# Antibody replacements against ribosomal protein eL38

Target, large ribosomal subunit protein eL38 from Panagrolaimus: MCKSRISNMPREVKEVKEFLILSRRKDAKYVTVKQNPDNVKFKLRCSKCLHTLVLKDKEKAGKFQSSLPKTLSIRYLK

Starting antibody Fv: VH: QVQLKESGPGLVAPSQSLSITCTVSGLTSTFYEWNWVRQPPGKGLEWLGMIDSNGDTAYNSTLKSRLSISKDNSKSQIFLKMNSLQTIDDARYYCVRVYLLFALPKYWGQGTLVTVSA VL: QAVVTQESALTTSPGETVTLTCRSSTGTVADGNNANWVQEKPDHLFTGLIGAAGLRIPGVPARFSGSLIGDKAALTITGAQTEDEAIYFCALSINNQWVFGGGTKLTVL

Predicted starting complex, target first:
């Protein structure tokens, strides 16, 4: 599915539960968090793919961040 | 306005256990993590551990065997328990509220002084 | 075990710009962009200033800004004021543990 030496092809994940399952994969490396004016984006870096979850409710985004595996590194974008 | 107040025993005998309560007042509608930090006299800050909104904990790896953090949401209280205290554990102990998005540690309690002595 | 290093002391004057730095022995500050900055004033008054990604905590004066300079986190005070005399700690999240620097004592003369 996510085969690419061509730029990390982003894949939007629409469900929180799907993102959580992906975040527990052995090839999950880190999550980048970006806060935009009207949403929060979570970008999960796996070996071949970048999975993006967009949450418009910032309170829900905060709760969701606490559900990520504690062993997963979190990085932040301005 | 959010306020944090730590309440502890003041003086603890060597080898005994420490229990500190952080009481939270003020209204908040956001999710956050509760952290415990200590500062020995004349020294810098040391992170002890945290409890998140789901009740999951993480601890300073060098102290983990002696620490337990818990909370009681109905009383707006967060608890720190530390076993086997020695004089090296003399410090002012703080609770800190961190807003989860971008780890914003805005609110600190004033701290409670703990002295370990016979 | 990661060590977080800060200047032990800096001196500045009112109106001047001063930059405090914070680095990790593991060299990961720029990748995580996760430095937090906290101010300590007498008596044991701690106030958060800057969160991850250089975000200023609401209510903190605009003269405080957080940034990255190479592999270091930086706290810049643009137009320092006498009330900025304090001890400044940085904290980094390393392996999901928070590690504090030793603190920088800022004197404003």
């Amino acid at each position: 599915m996510c085969k690419s030496r061509i730029s990390n092809m982003p894949r939007e994940v629409k469900e929180v539960k799907e993102f959580l399952i992906l975040s527990r994969r052995k090839d999950a490396k880190y999550v980048t968090v970006k806060q935009n004016p009207d949403n929060v984006k979570f970008k999960l870096r796996c070996s071949k793919c970048l999975h993006t979850l967009v949450l418009k409710d910032k309170e829900k985004a905060g709760k969701f961040q606490s559900s990520l595996p504690k062993t997963l590194s979190i990085r932040y974008l301005k | 306005q959010v306020q944090l107040k730590e309440s502890g025993p003041g003086l603890v005998a060597p080898s005994q256990s420490l229990s500190i309560t952080c009481t939270v007042s003020g209204l908040t509608s956001t999710f956050y993590e509760w952290n415990w930090v200590r500062q020995p006299p004349g020294k810098g800050l040391e992170w002890l551990g945290m409890i998140d909104s789901n009740g999951d904990t993480a601890y300073n790896s060098t102290l983990k065997s002696r620490l337990s953090i818990s909370k009681d949401n109905s009383k707006s209280q967060i608890f720190l328990k530390m076993n086997s205290l020695q004089t090296i554990d003399d410090a002012r102990y703080y609770c800190v509220r961190v807003y989860l998005l971008f780890a914003l540690p805005k609110y600190w309690g004033q701290g409670t002084l703990v002295t370990v002595s016979a | 075990q990661a060590v977080v290093t800060q200047e032990s002391a800096l001196t500045t004057s009112p109106g001047e710009t001063v930059t405090l730095t914070c680095r990790s022995s593991t060299g990961t500050v720029a990748d995580g962009n996760n430095a937090n900055w906290v101010q300590e004033k007498p008596d044991h008054l701690f106030t958060g200033l800057i969160g991850a990604a250089g975000l200023r905590i609401p209510g903190v004066p605009a003269r405080f800004s957080g940034s990255l300079i190479g592999d270091k986190a930086a706290l810049t005070i643009t137009g320092a004021q006498t009330e900025d005399e304090a001890i400044y700690f940085c904290a980094l999240s390393i392996n999901n543990q928070w590690v504090f620097g030793g603190g920088t004592k800022l004197t404003v003369l």

The target site spans a helical stretch (K58–S67), strand residues (V33–Q35, V40, F42, I74–L77) and loop residues (K70–S73, K78). Antibody residues are marked heavy or light, and numbering is sequential along each chain. The structures are models, so every binding effect drawn from them is a prediction, not a measurement.

Each variant is compared with the parent sequence, the best design so far.

## 1. Light N96D

Problem: What does light N96D do in CDR-L3?

Solution: It is expected to hurt. The asparagine hydrogen-bonds to the backbone of target K70, whereas the variant has no reliable placement. Aspartate lacks the amide donor, which may matter here.

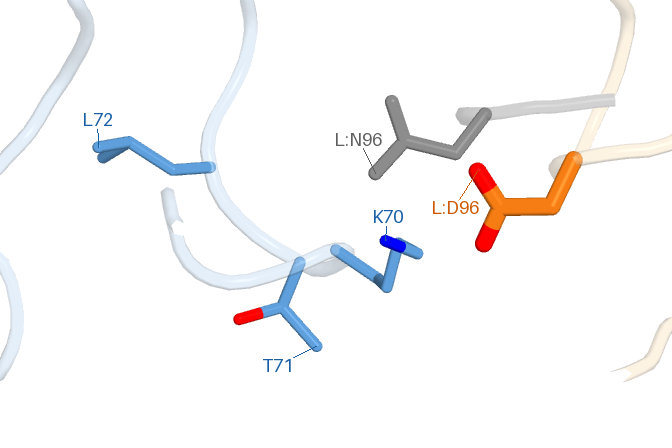
Light N96D beside target K70, T71 and L72, with the old side chain gray, the new one orange and the target blue. Each close-up shows one of several predicted models, with close polar atoms joined by dashes; the description keeps to bonds found in a majority of the models.

## 2. Heavy D56K

Problem: How does a charge reversal in CDR-H2, heavy D56K, fare?

Solution: The modelled interface deteriorates, and the binding geometry becomes uncertain. The aspartate only grazes target K70, but a lysine there could repel it.

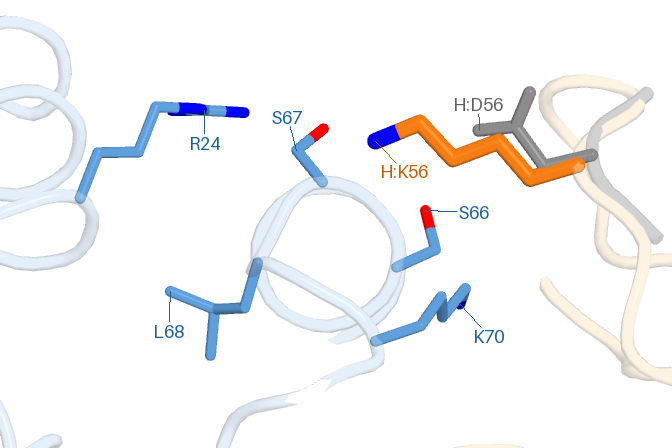
Heavy D56K with target R24, S66, S67 and K70.

## 3. Heavy F31M

Problem: What follows from heavy F31M in CDR-H1?

Solution: The modelled interface holds about level, and the parent sequence stays. Phenylalanine packs against target E59 and K63, methionine against K58 and E59. Heavy T30 and L100 gain contacts while heavy S53 and F102 lose some, so the shifts may cancel.

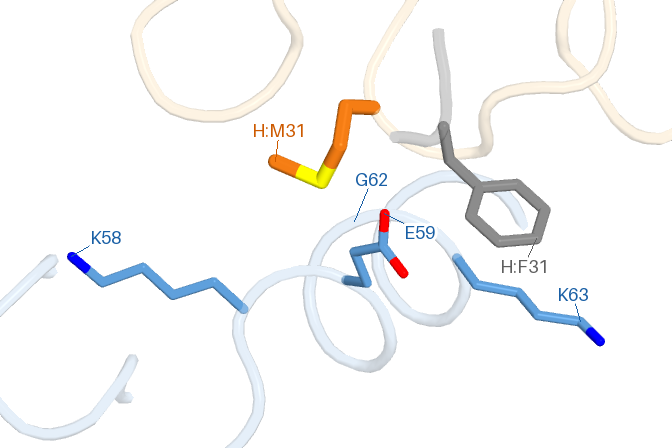
Heavy F31M with target K58, E59 and K63.

## 4. Light A53K

Problem: What is the effect of light A53K in CDR-L2?

Solution: This replacement is expected to hurt. Alanine rests against target Y76 and K78; with lysine, no dependable pose emerges. A long, charged side chain may fit this close contact poorly.

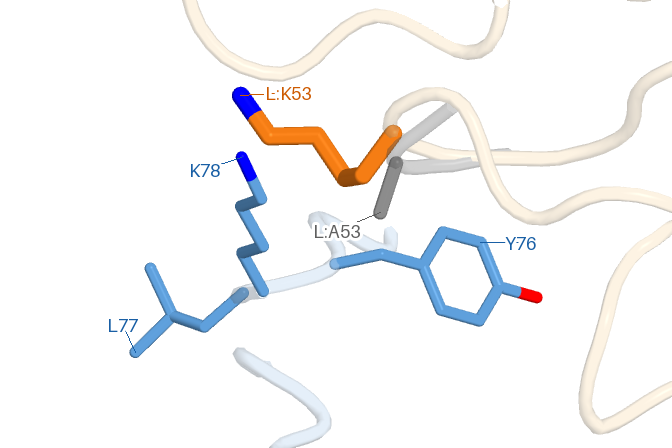
Light A53K with target Y76, L77 and K78.

## 5. Heavy L101Q

Problem: How does CDR-H3 take the polar replacement heavy L101Q?

Solution: The modelled interface deteriorates. Leucine packs against target V40 and A61, a nonpolar patch that probably suits an amide less well. The variant cannot be placed with confidence.

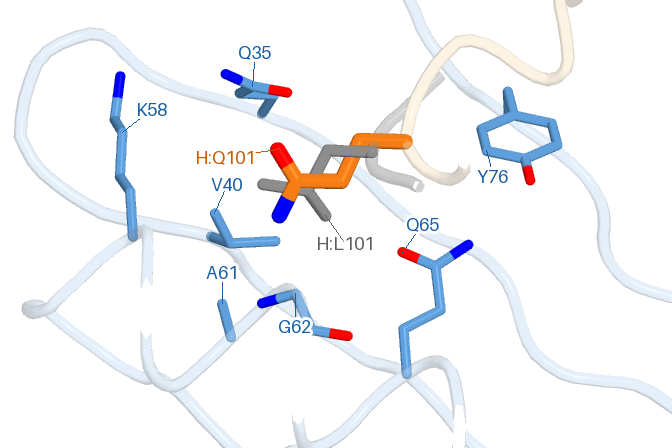
Heavy L101Q with target V40, A61 and G62.

## 6. Heavy N54D

Problem: What comes of adding a CDR-H2 charge with heavy N54D?

Solution: It is expected to hurt, leaving the pose unresolved. The asparagine merely brushes target S66 and S67, so its contacts offer little explanation.

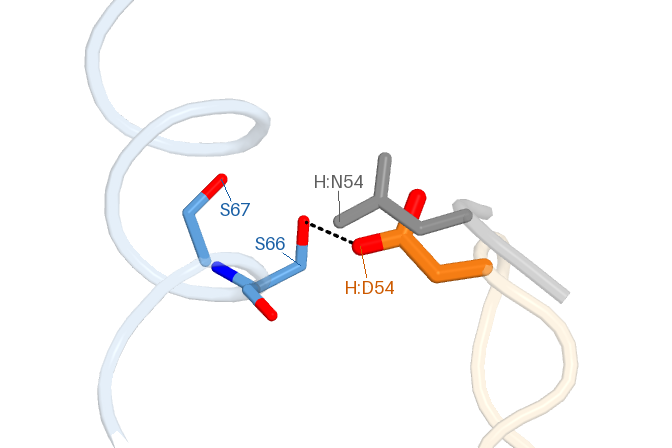
Heavy N54D with target S66 and S67.

## 7. Heavy F31T/D52F/L100K, light N34Y

Problem: How do heavy F31T/D52F/L100K and light N34Y act together across the CDRs?

Solution: The modelled interface deteriorates, with no trustworthy pose. In the parent sequence, heavy F31 meets target E59 and K63, heavy L100 meets Q65 and S66, and light N34 meets Y76. Phenylalanine cannot keep heavy D52's salt bridge to target K70, but no single cause is isolated.

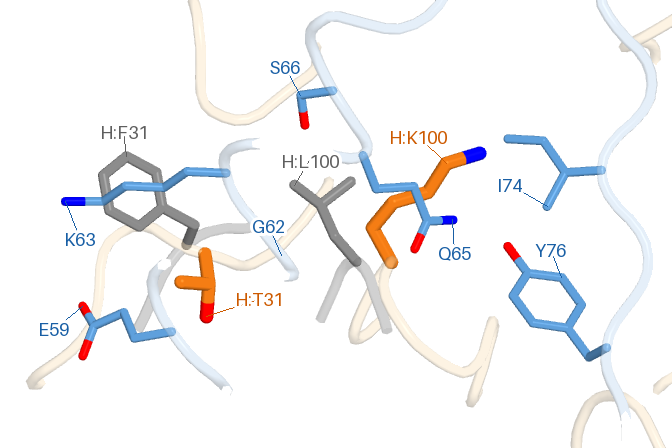
Heavy L100K/F31T with target E59, K63, Q65 and S66.

## 8. Heavy L101Y

Problem: What does an aromatic ring, heavy L101Y, do in CDR-H3?

Solution: Tyrosine is expected to hurt, and the variant's placement is uncertain. Its ring may be too bulky where leucine meets target V40 and A61.

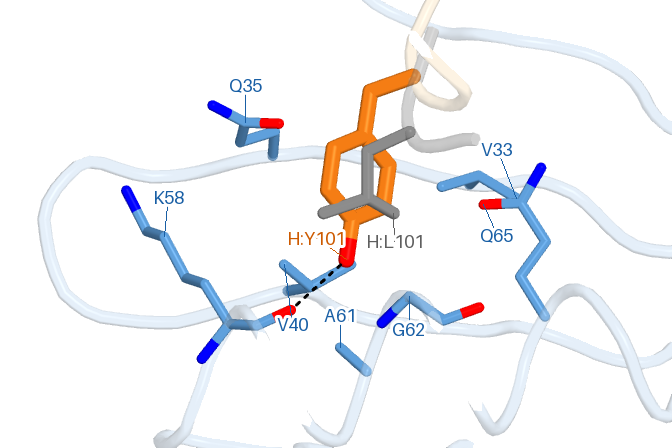
Heavy L101Y with target V40, A61 and Q65.

## 9. Heavy F31G/S53I/L100I, light N95K

Problem: What happens with heavy F31G/S53I/L100I, one in each heavy CDR, plus light N95K in CDR-L3?

Solution: The modelled interface improves, and this becomes the parent sequence. Heavy G31 gives up packing on target E59 and K63, while heavy T30 picks up K63. Heavy I53 trades a hydrogen bond to target S66 for packing on K63 and S66. Heavy I100 packs on target G62 and Q65, replacing a backbone bond to Q65 and packing on S66. Light K95 newly grazes target K70, T71 and S73. Nonpolar coverage of the helix may help, but credit belongs to the set.

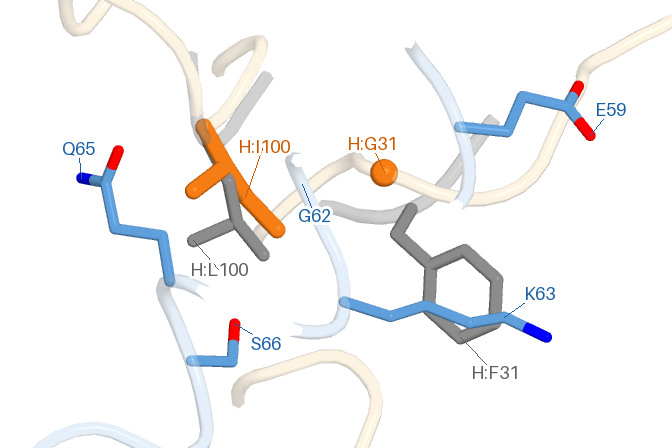
Heavy L100I/F31G with target E59, G62, K63 and Q65.

## 10. Heavy A103H

Problem: How does a larger CDR-H3 residue, heavy A103H, fare?

Solution: It is expected to help and is carried forward. Alanine has no steady target contact, and histidine only brushes target Y76. That hardly explains the gain, though histidine might support the loop's shape.

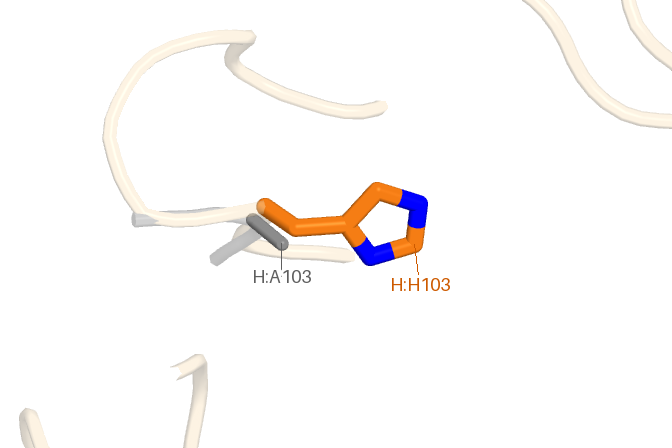
Heavy A103H, with no target residue close enough to draw.

## 11. Light A52M

Problem: What does lengthening a CDR-L2 side chain through light A52M do?

Solution: The modelled interface deteriorates. Both residues pack against target Y76, but light N34 loses that contact and heavy T30 loses target K63. Methionine may crowd the tyrosine's surroundings.

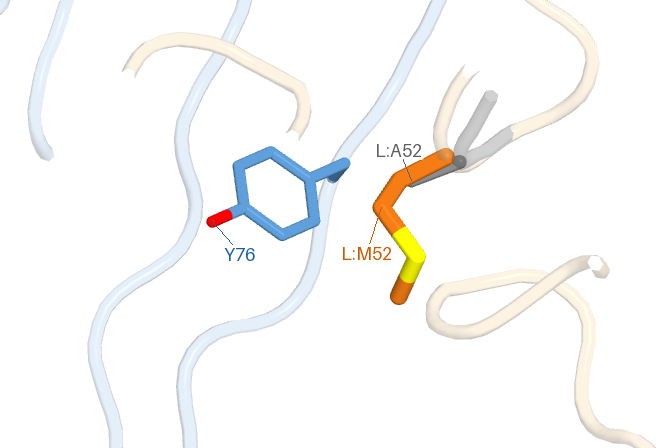
Light A52M with target Y76.

## 12. Light G54D

Problem: How does CDR-L2 respond to light G54D?

Solution: This is expected to hurt badly. Glycine lies just within reach of target K78, yet the potential charge pairing yields no reliable pose. The loop may need glycine's small size or backbone freedom.

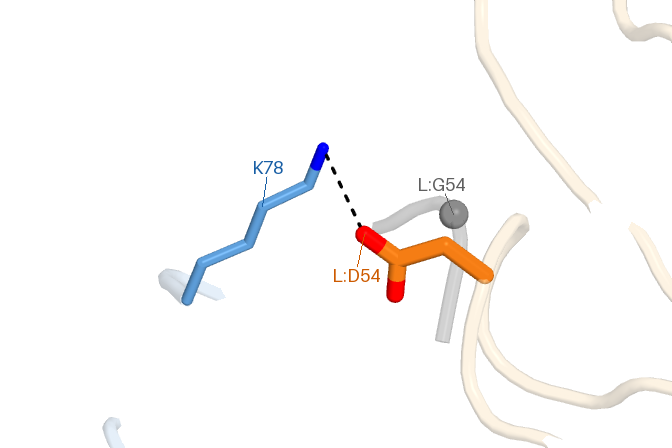
Light G54D with target K78.

## 13. Heavy N54Y/I100N/L101N, light A53D

Problem: What results from heavy N54Y/I100N/L101N with light A53D, spanning CDR-H2, H3 and L2?

Solution: The modelled interface deteriorates sharply, and the pose is unresolved. In the parent sequence, heavy I100 and L101 cover target V40, K58, A61, G62 and Q65; light A53 meets target Y76, and heavy N54 skims the helix. Making nonpolar contacts polar is a plausible, unisolated cause.

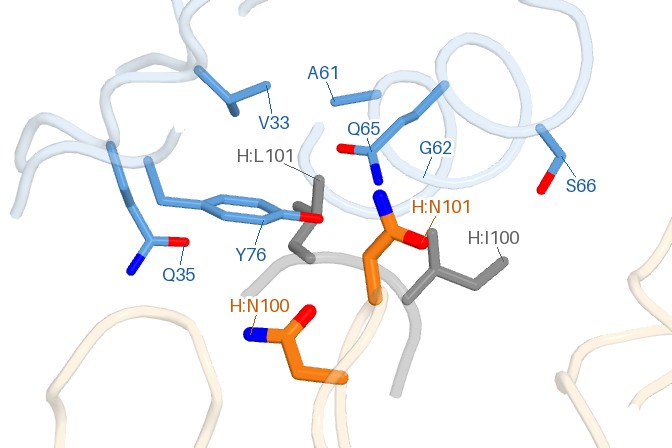
Heavy L101N/I100N laid onto the earlier design's pose, with target A61, G62 and Q65.

## 14. Light N33K

Problem: What does light N33K change in CDR-L1?

Solution: It is expected to hurt. Either side chain only grazes target Y76, but neighbouring light G32 loses its backbone hydrogen bond to that residue, suggesting a loop shift. Heavy T30 and I100 also lose target K63 and G62, respectively.

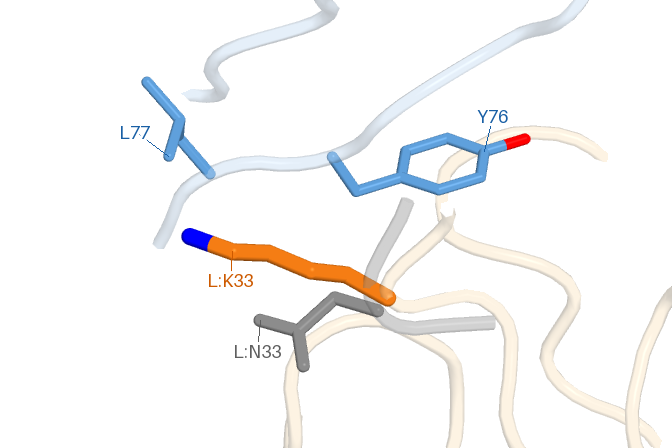
Light N33K with target Y76 and L77.

## 15. Heavy I53V/N54D/Y99F/F102L

Problem: How does heavy I53V/N54D/Y99F/F102L, in CDR-H2 and H3, perform?

Solution: The modelled interface deteriorates greatly, with no credible placement. The replacements shrink heavy I53, which packs on target K63 and S66, and remove the heavy F102 ring from target Q35 and Y76. Heavy N54 and Y99 make only marginal contacts, though heavy N54D was unfavorable alone earlier. The blame cannot be apportioned.

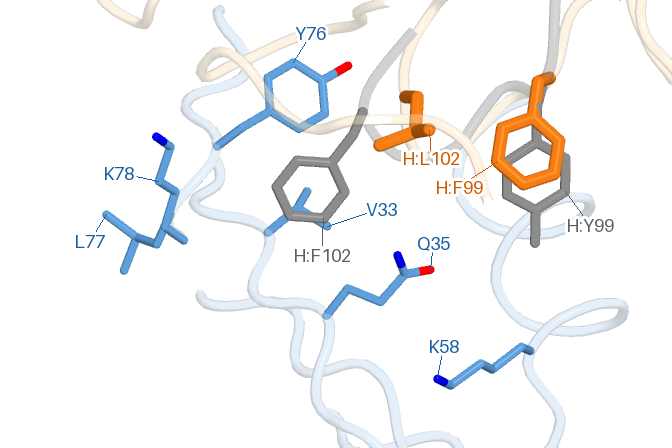
Heavy F102L/Y99F with target Q35, K58 and Y76.

## 16. Heavy T30S/I100Y, light N34H/N96L

Problem: What do heavy T30S/I100Y and light N34H/N96L do in the first and third CDRs?

Solution: Together they are expected to hurt. Heavy S30 loses threonine's hydrogen bond to target E59 and its packing on E59 and K63. Heavy Y100 trades packing on target G62 and Q65 for S66 and a backbone bond to Q65. Light H34 keeps target Y76 and bonds to the I74 backbone, while light L96 remains peripheral. Heavy Y99 and H103 also gain contacts, but the additions apparently fail to offset the losses.

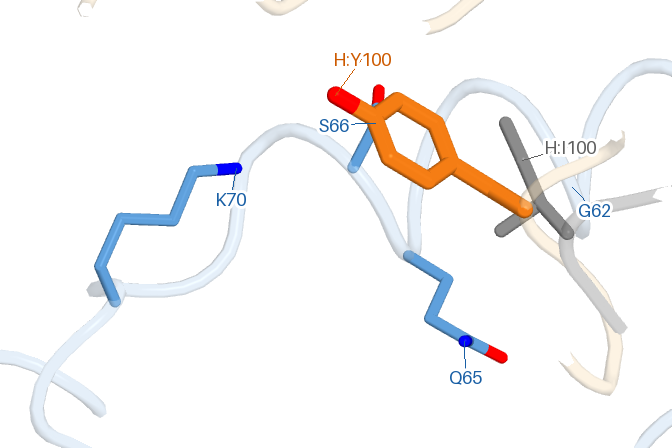
Heavy I100Y with target G62, Q65 and S66.

## 17. Heavy L101I

Problem: What does swapping isomers in CDR-H3, heavy L101I, do?

Solution: The modelled interface deteriorates. Isoleucine keeps target V40 and G62 and reaches V33, but loses K58 and A61; heavy T30 also loses target K63. Shape appears to matter here as well as hydrophobicity.

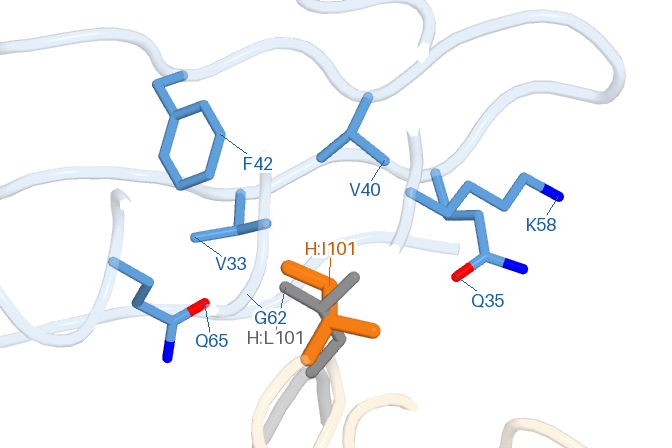
Heavy L101I with target V33, V40, K58 and G62.

## 18. Light G32V

Problem: What follows from light G32V in CDR-L1?

Solution: It is expected to help greatly and is kept. The backbone hydrogen bond with target Y76 persists, heavy D52 gains packing on target S66, and heavy T30 loses target K63. These small shifts do not explain so large a gain; valine may steady the loop in its bonding shape.

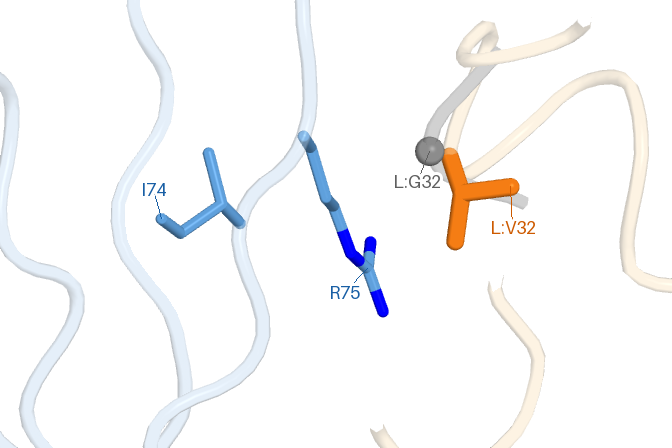
Light G32V with target I74 and R75.

## The final design

The best design carries heavy F31G/S53I/L100I/A103H and light G32V/N95K. Its modelled interface is far better than the starting one, though predicted with only moderate confidence.

Final sequence: VH: QVQLKESGPGLVAPSQSLSITCTVSGLTSTGYEWNWVRQPPGKGLEWLGMIDINGDTAYNSTLKSRLSISKDNSKSQIFLKMNSLQTIDDARYYCVRVYILFHLPKYWGQGTLVTVSA VL: QAVVTQESALTTSPGETVTLTCRSSTGTVADVNNANWVQEKPDHLFTGLIGAAGLRIPGVPARFSGSLIGDKAALTITGAQTEDEAIYFCALSIKNQWVFGGGTKLTVL

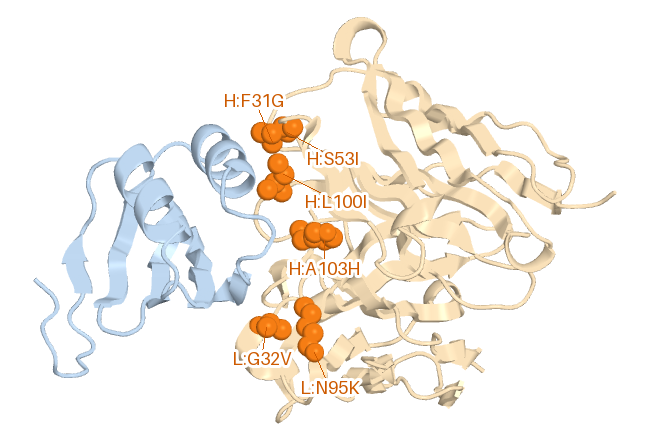
The final complex, with the target pale blue, the binder pale orange and changed side chains as orange spheres.

## What this target wants

Along the target helix, the predictions favor nonpolar packing from heavy I53, I100 and L101, with heavy T30 hydrogen-bonding to target E59. Leucine outperforms every alternative tried at heavy 101. At target K70, they favor a salt bridge from heavy D52 and a backbone contact from the light N96 amide.

Target Y76 is the other hub. The favored arrangement packs it with aromatic heavy F102, light N34 and small light A52 and A53, while light V32 and N33 hydrogen-bond to its backbone. Histidine is preferred to alanine nearby at heavy 103.

The predictions argue against bulk at light 52, lysine at light 33, light 53 or heavy 56, and aspartate at light 54, light 96 or heavy 54. Although the site is rich in lysine, no added acid improves the models.